The target was the cell wall assembly regulator SMI1 from Actinomycetospora.

Target sequence: MTNGRQPLSSFPRGSARGGVPDDELRVAWTRWLGILRTRGWDPTPVLRPGAAPSSIAAAEQTVGYALPDPVRALYAITDGQESPADTGGPVLFPARTFCRLDHAVALWRGREQDDRWPLGEGTDGGLLLLDEAGRVVGSDARELAAGIVDYLALLSVAELDGPSRTEAVGAVLWDAPALR

Starting binder sequence: SSEERRELIEMIMNMMVYFIEASDIGEDADELFEEFLELLRERGIDLDEEFERRLKALFRGSFAYWRELRAAQ

A model of the two together, with the target as the first chain:
């Protein structure tokens, strides 16, 4: 007997890579934030409000290209995060602060020879970048995923299907669970 | 294959999110998780104990996050 929940047959079939971008991104993001909680890292205090469509468009105008639809959906949910240095809270990508739009543009301006979008920034200055194809790459140009939805899926799969977590996401090191 | 396994895991996680979003914020997470497991079994999806334990942890964290989002509205 259902408790008012929809039957499985009504779930979006193939919430795979070819589905509705906003829905796929939201689902992937929810899963990833859930993982942060299971590791004892409450993401809520560092989540910024979503960016207005005009703010996203202004950033795109500045850099001269459109962001991928799933990335625009992500910024519409949360315009990056508050700095861990200011909040004491977690980084939202492995080893990388999720950059708010204005900081991403500032980083982009400082890298005149690199046209890619700075999605994340580590304390060591290493970047998580989006290239022109929407691929997620490290600052050493190593491709980590085909897109942001795929990147979040790889992180989630690594969490559920150990012991290969670090292999799935490159330099992800989240091995210090906090017991409270 | 490893690709088929990844696709199955992604499907399970997507089903979990939609299942959570269809629930009431006042429900008990462990009871909801048992209902979710029944849904998976009805679809012929059998989980080994280790994967089920990890999935339960993820379910609890995702449900807690979803409850906070709903409560903030």
């Amino acid at each position: 007997m259902t408790n008012g929940r929809q039957p499985l047959s009504s779930f979006p079939r193939g919430s795979a890579r070819g589905g509705v971008p906003d829905d796929e991104l939201r689902v992937a993001w929810t899963r990833w934030l859930g993982i942060l909680r299971t590791r004892g890292w409450d993401p809520t205090p560092v989540l910024r409000p979503g960016a207005a469509p005009s703010s996203i468009a202004a950033a795109e105008q500045t850099v001269g290209y459109a962001l991928p639809d799933p990335v625009r959906a992500l910024y519409a949910i949360t315009d990056g995060q508050e700095s861990p240095a200011d909040t004491g809270g977690p980084v939202l990508f492995p080893a990388r602060t999720f950059c708010r739009l204005d900081h991403a543009v500032a980083l982009w301006r400082g890298r005149e020879q690199d046209d890619r979008w700075p999605l994340g920034e580590g304390t060591d200055g290493g970047l998580l970048l989006l290239d022109e194809a929407g691929r997620v790459v490290g600052s050493d140009a190593r491709e980590l995923a085909a897109g942001i939805v795929d990147y979040l899926a790889l992180l989630s799969v690594a969490e559920l299907d150990g012991p290969s977590r670090t292999e799935a996401v490159g330099a992800v090191l989240w091995d210090a669970p906090a017991l409270r | 294959s490893s690709e088929e396994r990844r696709e199955l895991i992604e499907m399970i996680m997507n089903m979990m999110v939609y299942f959570i979003e269809a629930s009431d914020i006042g429900e008990d997470a462990d009871e909801l998780f048992e209902e979710f497991l029944e849904l998976l079994r009805e679809r012929g999806i059998d989980l080994d104990e280790e994967f089920e334990r990890r999935l339960k942890a993820l379910f609890r964290g995702s449900f807690a996050y979803w409850r906070e989002l709903r409560a903030a509205q």

All structures and binding effects described here came from computation, not from measurement.

## Mutant 1: F51L and S62T

Once F51L and S62T were adopted, the binder was predicted to bind far more tightly. Leu51 kept the phenylalanine's contact with target Leu160, while Thr62, like the serine, only grazed the target. Binder Leu55 also reached Leu160, and binder Arg54 gained a hydrogen bond to the target's Gly162 backbone, although binder Tyr18 lost target Phe11. The smaller leucine may have let the third helix settle better, but neither change was tested alone. This mutant became the current lead.

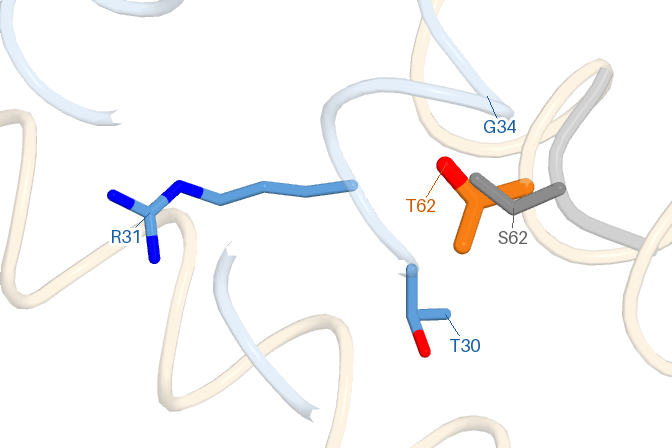
S62T near target Thr30, Arg31 and Gly34, with the old side chain gray, the new one orange and target residues blue. Only one of the repeated predictions is pictured each time, with dashes for its possible hydrogen bonds; the text follows the consensus of the predictions, so the two can differ.

## Mutant 2: R6K and E68L

With R6K and E68L, the modelled binder appeared to bind much less tightly. Lys6 still lay against target Val157. In the third helix, Glu68 had formed a salt bridge with target Arg37 and a hydrogen bond with Thr44, and leucine could make neither. That loss probably outweighed any relief from removing a negative charge near target Asp42.

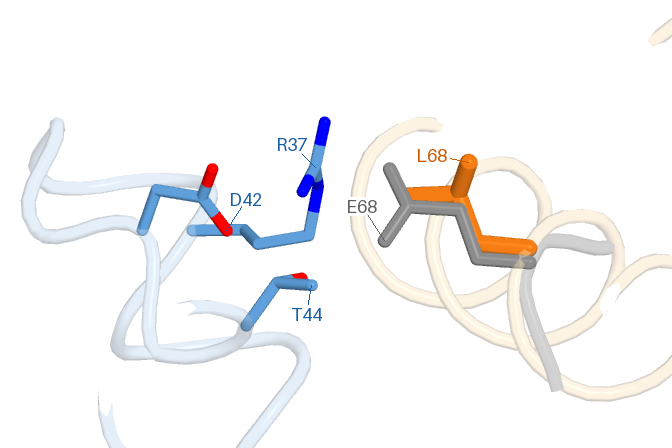
E68L with target Arg37, Asp42 and Thr44.

## Mutant 3: M15L and L58Q

The M15L, L58Q mutant was predicted to engage the target far less strongly than the current lead did. Neither residue at binder position 15 made a lasting contact. Leu58, in the third helix, had covered target Gly34, Ile35 and Leu160. Glutamine kept only Ile35 of these and hydrogen-bonded to the target's Arg31 backbone, apparently a poor trade on this largely nonpolar patch.

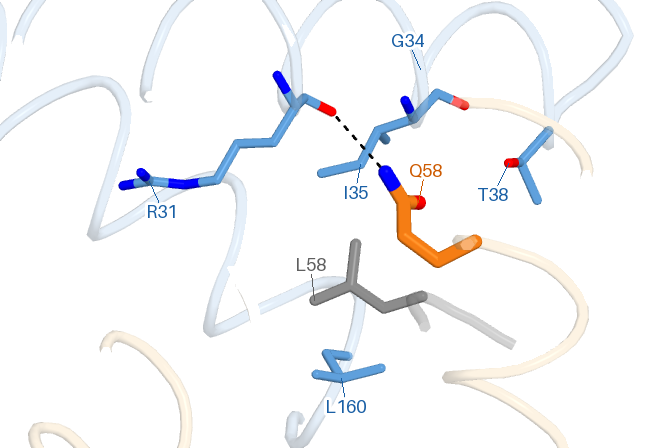
L58Q with target Arg31, Gly34, Ile35, Thr38 and Leu160.

## Mutant 4: M15I and L58T

Once M15I and L58T were introduced, the design became a much weaker binder in the prediction. Ile15 merely brushed target Phe11. Thr58 retained only target Ile35, and binder Met13 lost target Val157. The short, branched threonine probably left too much of the patch uncovered.

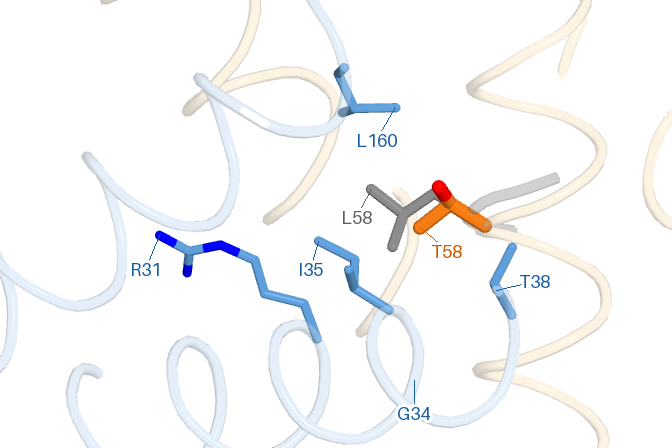
L58T beside target Arg31, Gly34, Ile35, Thr38 and Leu160.

## Mutant 5: S23D and L32I

With S23D and L32I made, binding was expected to be far poorer. Binder position 23, in a loop, had no stable target contact before or after. In the second helix, isoleucine gave up the contact Leu32 had made with target Arg5. This small difference did not readily explain so large a decline.

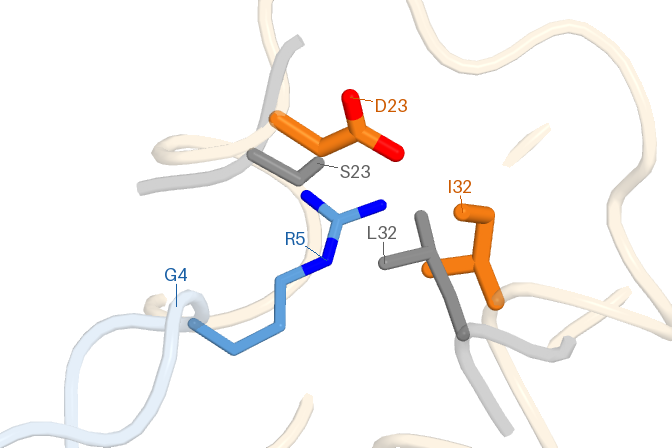
S23D and L32I, shown with target Gly4 and Arg5.

## Mutant 6: L39Y and L58W

For L39Y with L58W, the predicted binding outlook was strongly negative. Tyr39, in the second helix, reached target Leu8 and Phe11, where leucine had only skimmed Phe11. Trp58 lay over target Arg31, Gly34 and Ile35 and hydrogen-bonded to the Arg31 backbone, but lost Leu160. The binder also shifted on the target. The contacts alone did not account for the result.

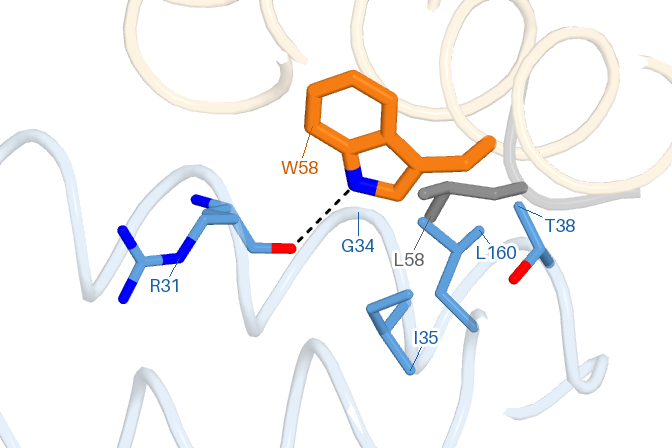
L58W among target Arg31, Gly34, Ile35, Thr38 and Leu160.

## Mutant 7: E21Q and R54K

Once E21Q and R54K were adopted, the binder was predicted to bind far more loosely, and it could not be placed reliably on the target. Glu21 had formed a salt bridge with target Arg26, which neutral glutamine could not reproduce. Arg54 had hydrogen-bonded to the backbone at target Leu160 and Gly162, a span better suited to arginine's broad guanidinium group than to lysine's single amine. Either loss could have been responsible.

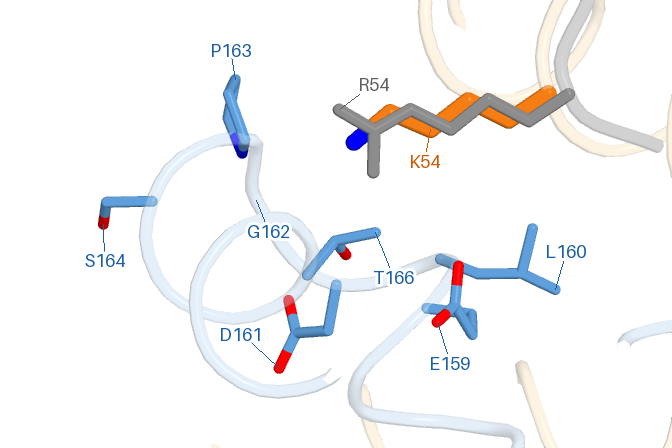
R54K with target residues Glu159 through Ser164 and Thr166.

## Mutant 8: M13W and A57E

With M13W and A57E, the modelled binder appeared to bind much less tightly, and its position became uncertain. Met13, in the first helix, had fitted among target Arg31, Ser156, Val157 and Leu160, while Ala57 had rested against target Thr38. A rigid indole may have been too bulky for a space that flexible methionine could fill.

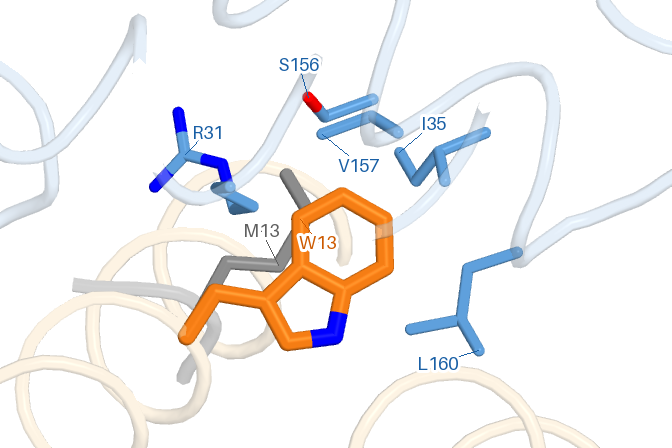
M13W with target Arg31, Ile35, Ser156, Val157 and Leu160.

## Mutant 9: E10D and L39Y

The E10D, L39Y mutant was predicted to engage the target more strongly than the current lead did. Asp10, in the first helix, kept the salt bridge to target Arg31 and added a hydrogen bond to it through its own backbone, while giving up target Ala153. Tyr39 made no lasting contact this time. Binder Arg54 gained a hydrogen bond to target Ser164, and binder Leu55 loosened from Leu160. The shorter acid may have drawn the helix closer to Arg31, though its effect was not isolated. Both changes were carried forward.

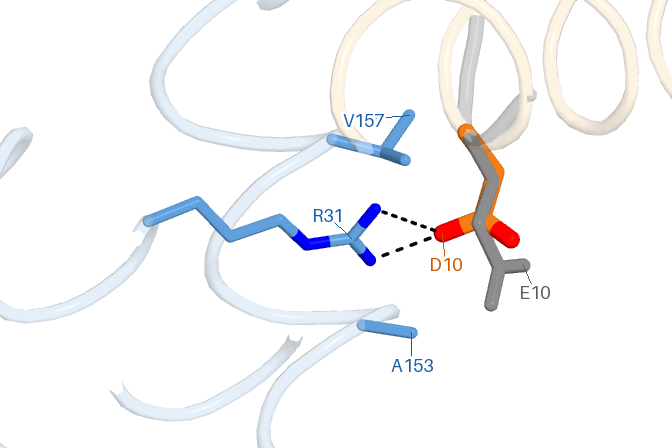
E10D with target Arg31, Ala153 and Val157.

## Mutant 10: L51W and G61W

Once L51W and G61W were introduced, the design was predicted to be a much weaker binder, with no dependable binding arrangement. Leu51 had contacted target Leu160, and Gly61 had sat just off target Gly34 and Arg37. Two tryptophans on this face of the third helix probably demanded more room than was available.

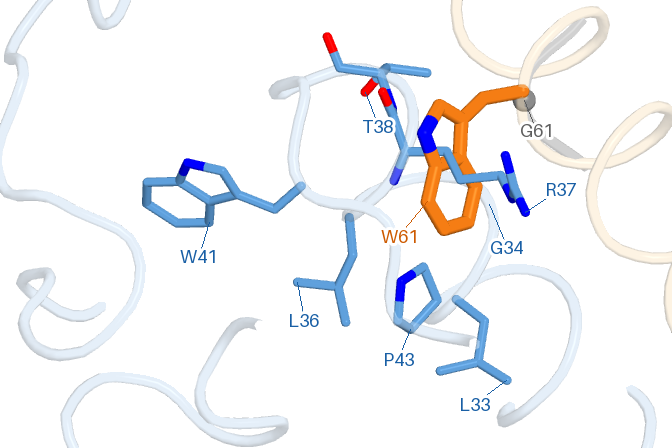
G61W, laid onto the earlier design's pose, with target Leu33, Gly34, Leu36, Arg37, Thr38, Trp41 and Pro43.

## Mutant 11: I9F and A64Q

With I9F and A64Q made, binding was expected to be far poorer, and the modelled complex was unreliable. Ile9 had nestled against target Val157 and Asp161, and Ala64 against target Arg37. Both replacements were larger, so crowding at either site was a plausible cause.

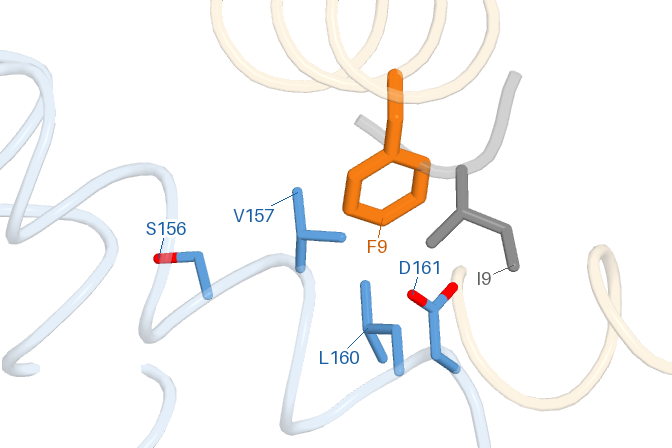
I9F with target Ser156, Val157, Leu160 and Asp161.

## Mutant 12: R6H and E68L

For R6H with E68L, the computed binding outlook was strongly negative. His6 kept target Val157 but lacked the arginine's hydrogen bond to the target's Arg180 backbone. Leu68 again forfeited the polar links to target Arg37 and Thr44, and the binder shifted. This second decline with E68L pointed to a need for the glutamate, although Arg6 had been replaced both times too.

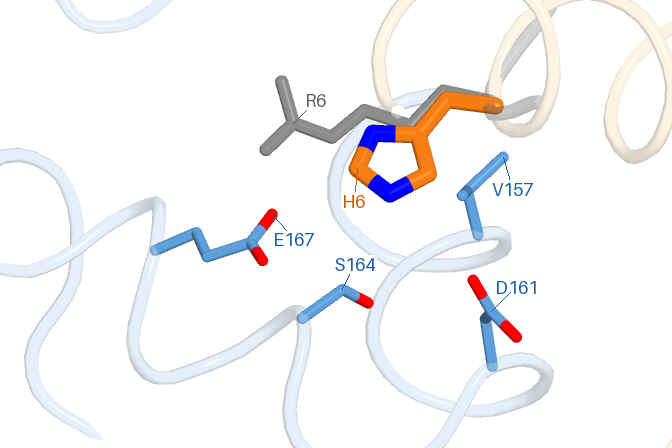
R6H, with the old binder laid onto the new pose, near target Val157, Asp161, Ser164 and Glu167.

## Mutant 13: L55W and T62Q

Once L55W and T62Q were adopted, the binder was predicted to bind far more loosely, and its placement was doubtful. Leu55 had lightly touched target Leu160, and Thr62 had done the same with target Thr30, Arg31 and Gly34. Such light contacts did not necessarily mean spare room, and the larger side chains may have held the third helix away.

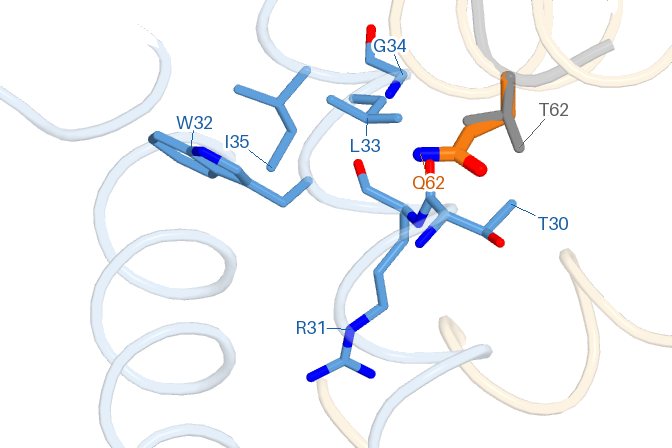
T62Q, laid onto the earlier design's pose, with target residues Thr30 through Ile35.

## Mutant 14: E21F and L58I

With E21F and L58I, the modelled binder appeared to bind much less tightly. Phe21 exchanged the salt bridge with target Arg26 for contacts with Val20, Pro21 and Thr30. Ile58 kept target Ile35 and Leu160 and gained Glu159, but lost Gly34 and Thr38. The binder shifted, and its first helix shed several contacts. The new nonpolar contacts apparently did not make up for those lost.

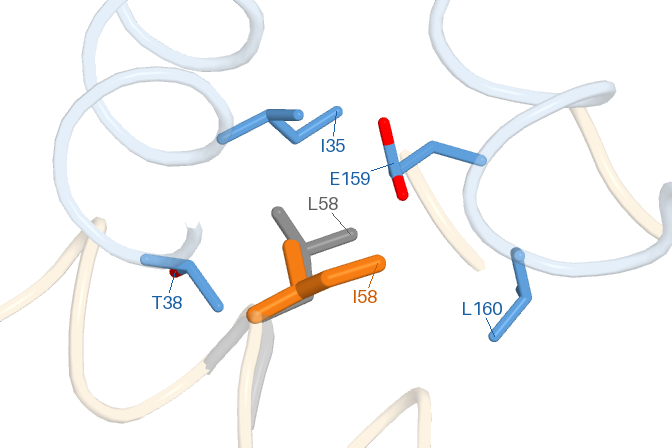
L58I, with the old binder laid onto the new pose, beside target Ile35, Thr38, Glu159 and Leu160.

## Mutant 15: L58W and G61N

The L58W, G61N mutant was predicted to engage the target more strongly than the current lead did. Trp58 again covered target Arg31, Gly34 and Ile35 and hydrogen-bonded to the Arg31 backbone. It relinquished Thr38 and Leu160, but binder Leu55 regained Leu160. Where glycine had offered little, Asn61 lay against target Arg37 and Thr38, hydrogen-bonding to the first through its backbone and also to the second.

This sequence differed from mutant 6 only by Asp10 and Asn61, suggesting that the tryptophan's value depended on its surroundings. It became the current lead.

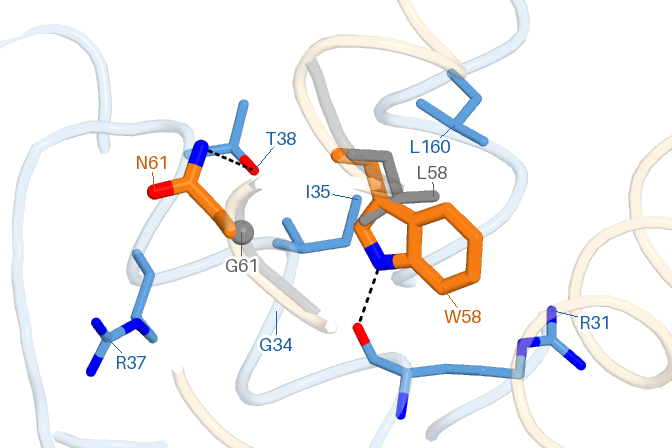
L58W and G61N, with the old binder laid onto the new pose, among target Arg31, Gly34, Ile35, Arg37, Thr38 and Leu160.

## Mutant 16: R43E and R70A

Once R43E and R70A were introduced, the predicted binding was neither appreciably tighter nor weaker. In the second helix, Glu43 traded the arginine's contacts with target Gln6 and Phe11 for a salt bridge with target Arg13, and the binder shifted. Binder position 70 stayed clear of the target. The exchange seemed roughly even, and the current lead was retained.

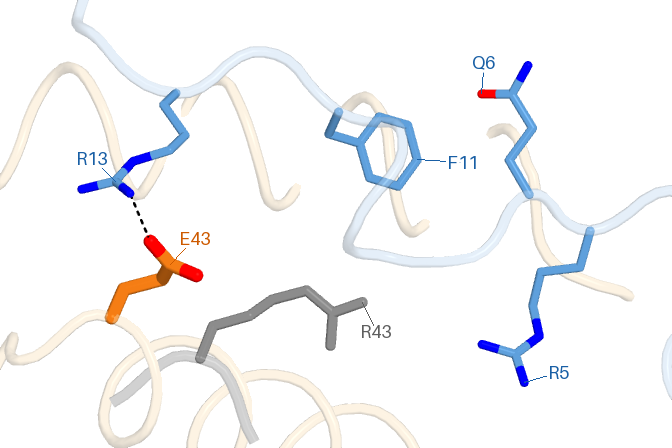
R43E with target Arg5, Gln6, Phe11 and Arg13.

## Mutant 17: D24G and R60K

With D24G and R60K made, binding was expected to be comparable. Neither binder position 24, in a loop, nor position 60, in the third helix, held a target contact before or after, which probably explained the tolerance. Neither change was kept.

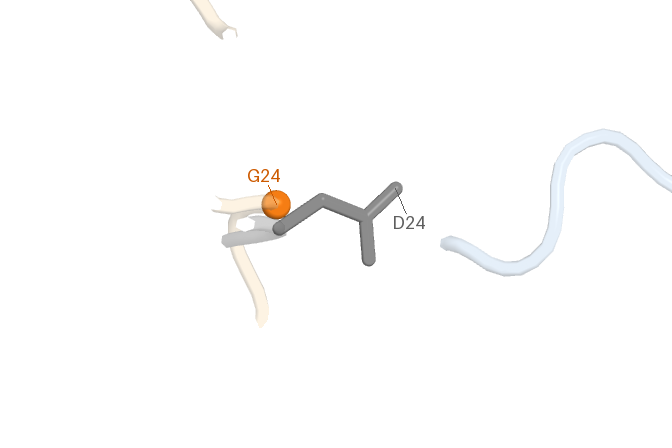
D24G, with no target residue close enough to be drawn.

## Mutant 18: A57E and R67Q

For A57E with R67Q, the predicted binding outlook was neutral. Glu57 rested more fully against target Thr38 than alanine had, while binder position 67 stayed out of contact. The tolerance of Glu57 suggested that M13W had been the problem in mutant 8, although the background differed. The current lead was unchanged.

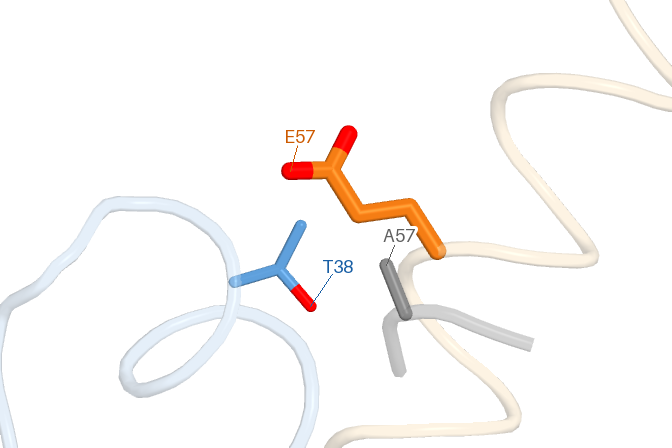
A57E beside target Thr38.

## The final design

Mutant 15 was the best design overall, carrying E10D, L39Y, F51L, L58W, G61N and S62T. It was predicted to bind far more tightly than the starting binder, with a confidently modelled interface.

Final binder sequence: SSEERRELIDMIMNMMVYFIEASDIGEDADELFEEFLEYLRERGIDLDEELERRLKAWFRNTFAYWRELRAAQ

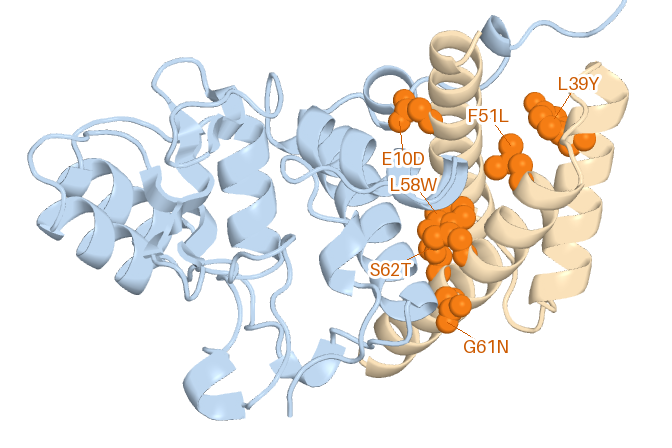
The final complex, with the target pale blue, the binder pale orange and side chains that differ from the start as orange spheres.

## What the predictions favored

The predictions favored a nonpolar center built from the binder's first and third helices. Aliphatic side chains at Ile9, Met13 and Leu55 gathered around target Leu160, and leucine suited nearby binder position 51. Binder position 58 did best with a large hydrophobic side chain covering target Gly34 and Ile35: leucine, or tryptophan in a design that also had Asp10 and the compact, polar Asn61.

Around this center, the favored designs paired binder acids with target arginines: Asp10 with Arg31, Glu21 with Arg26 and Glu68 with Arg37. They also kept binder Arg6 near target Val157 and Asp161, and binder Arg54 against the Leu160 backbone.

The predictions argued against removing these charged partners, placing glutamine, threonine or isoleucine at binder position 58, or adding aromatic bulk at positions 9, 13, 51, 55 and 61. Because changes were made in pairs, these position-by-position preferences remained inferences.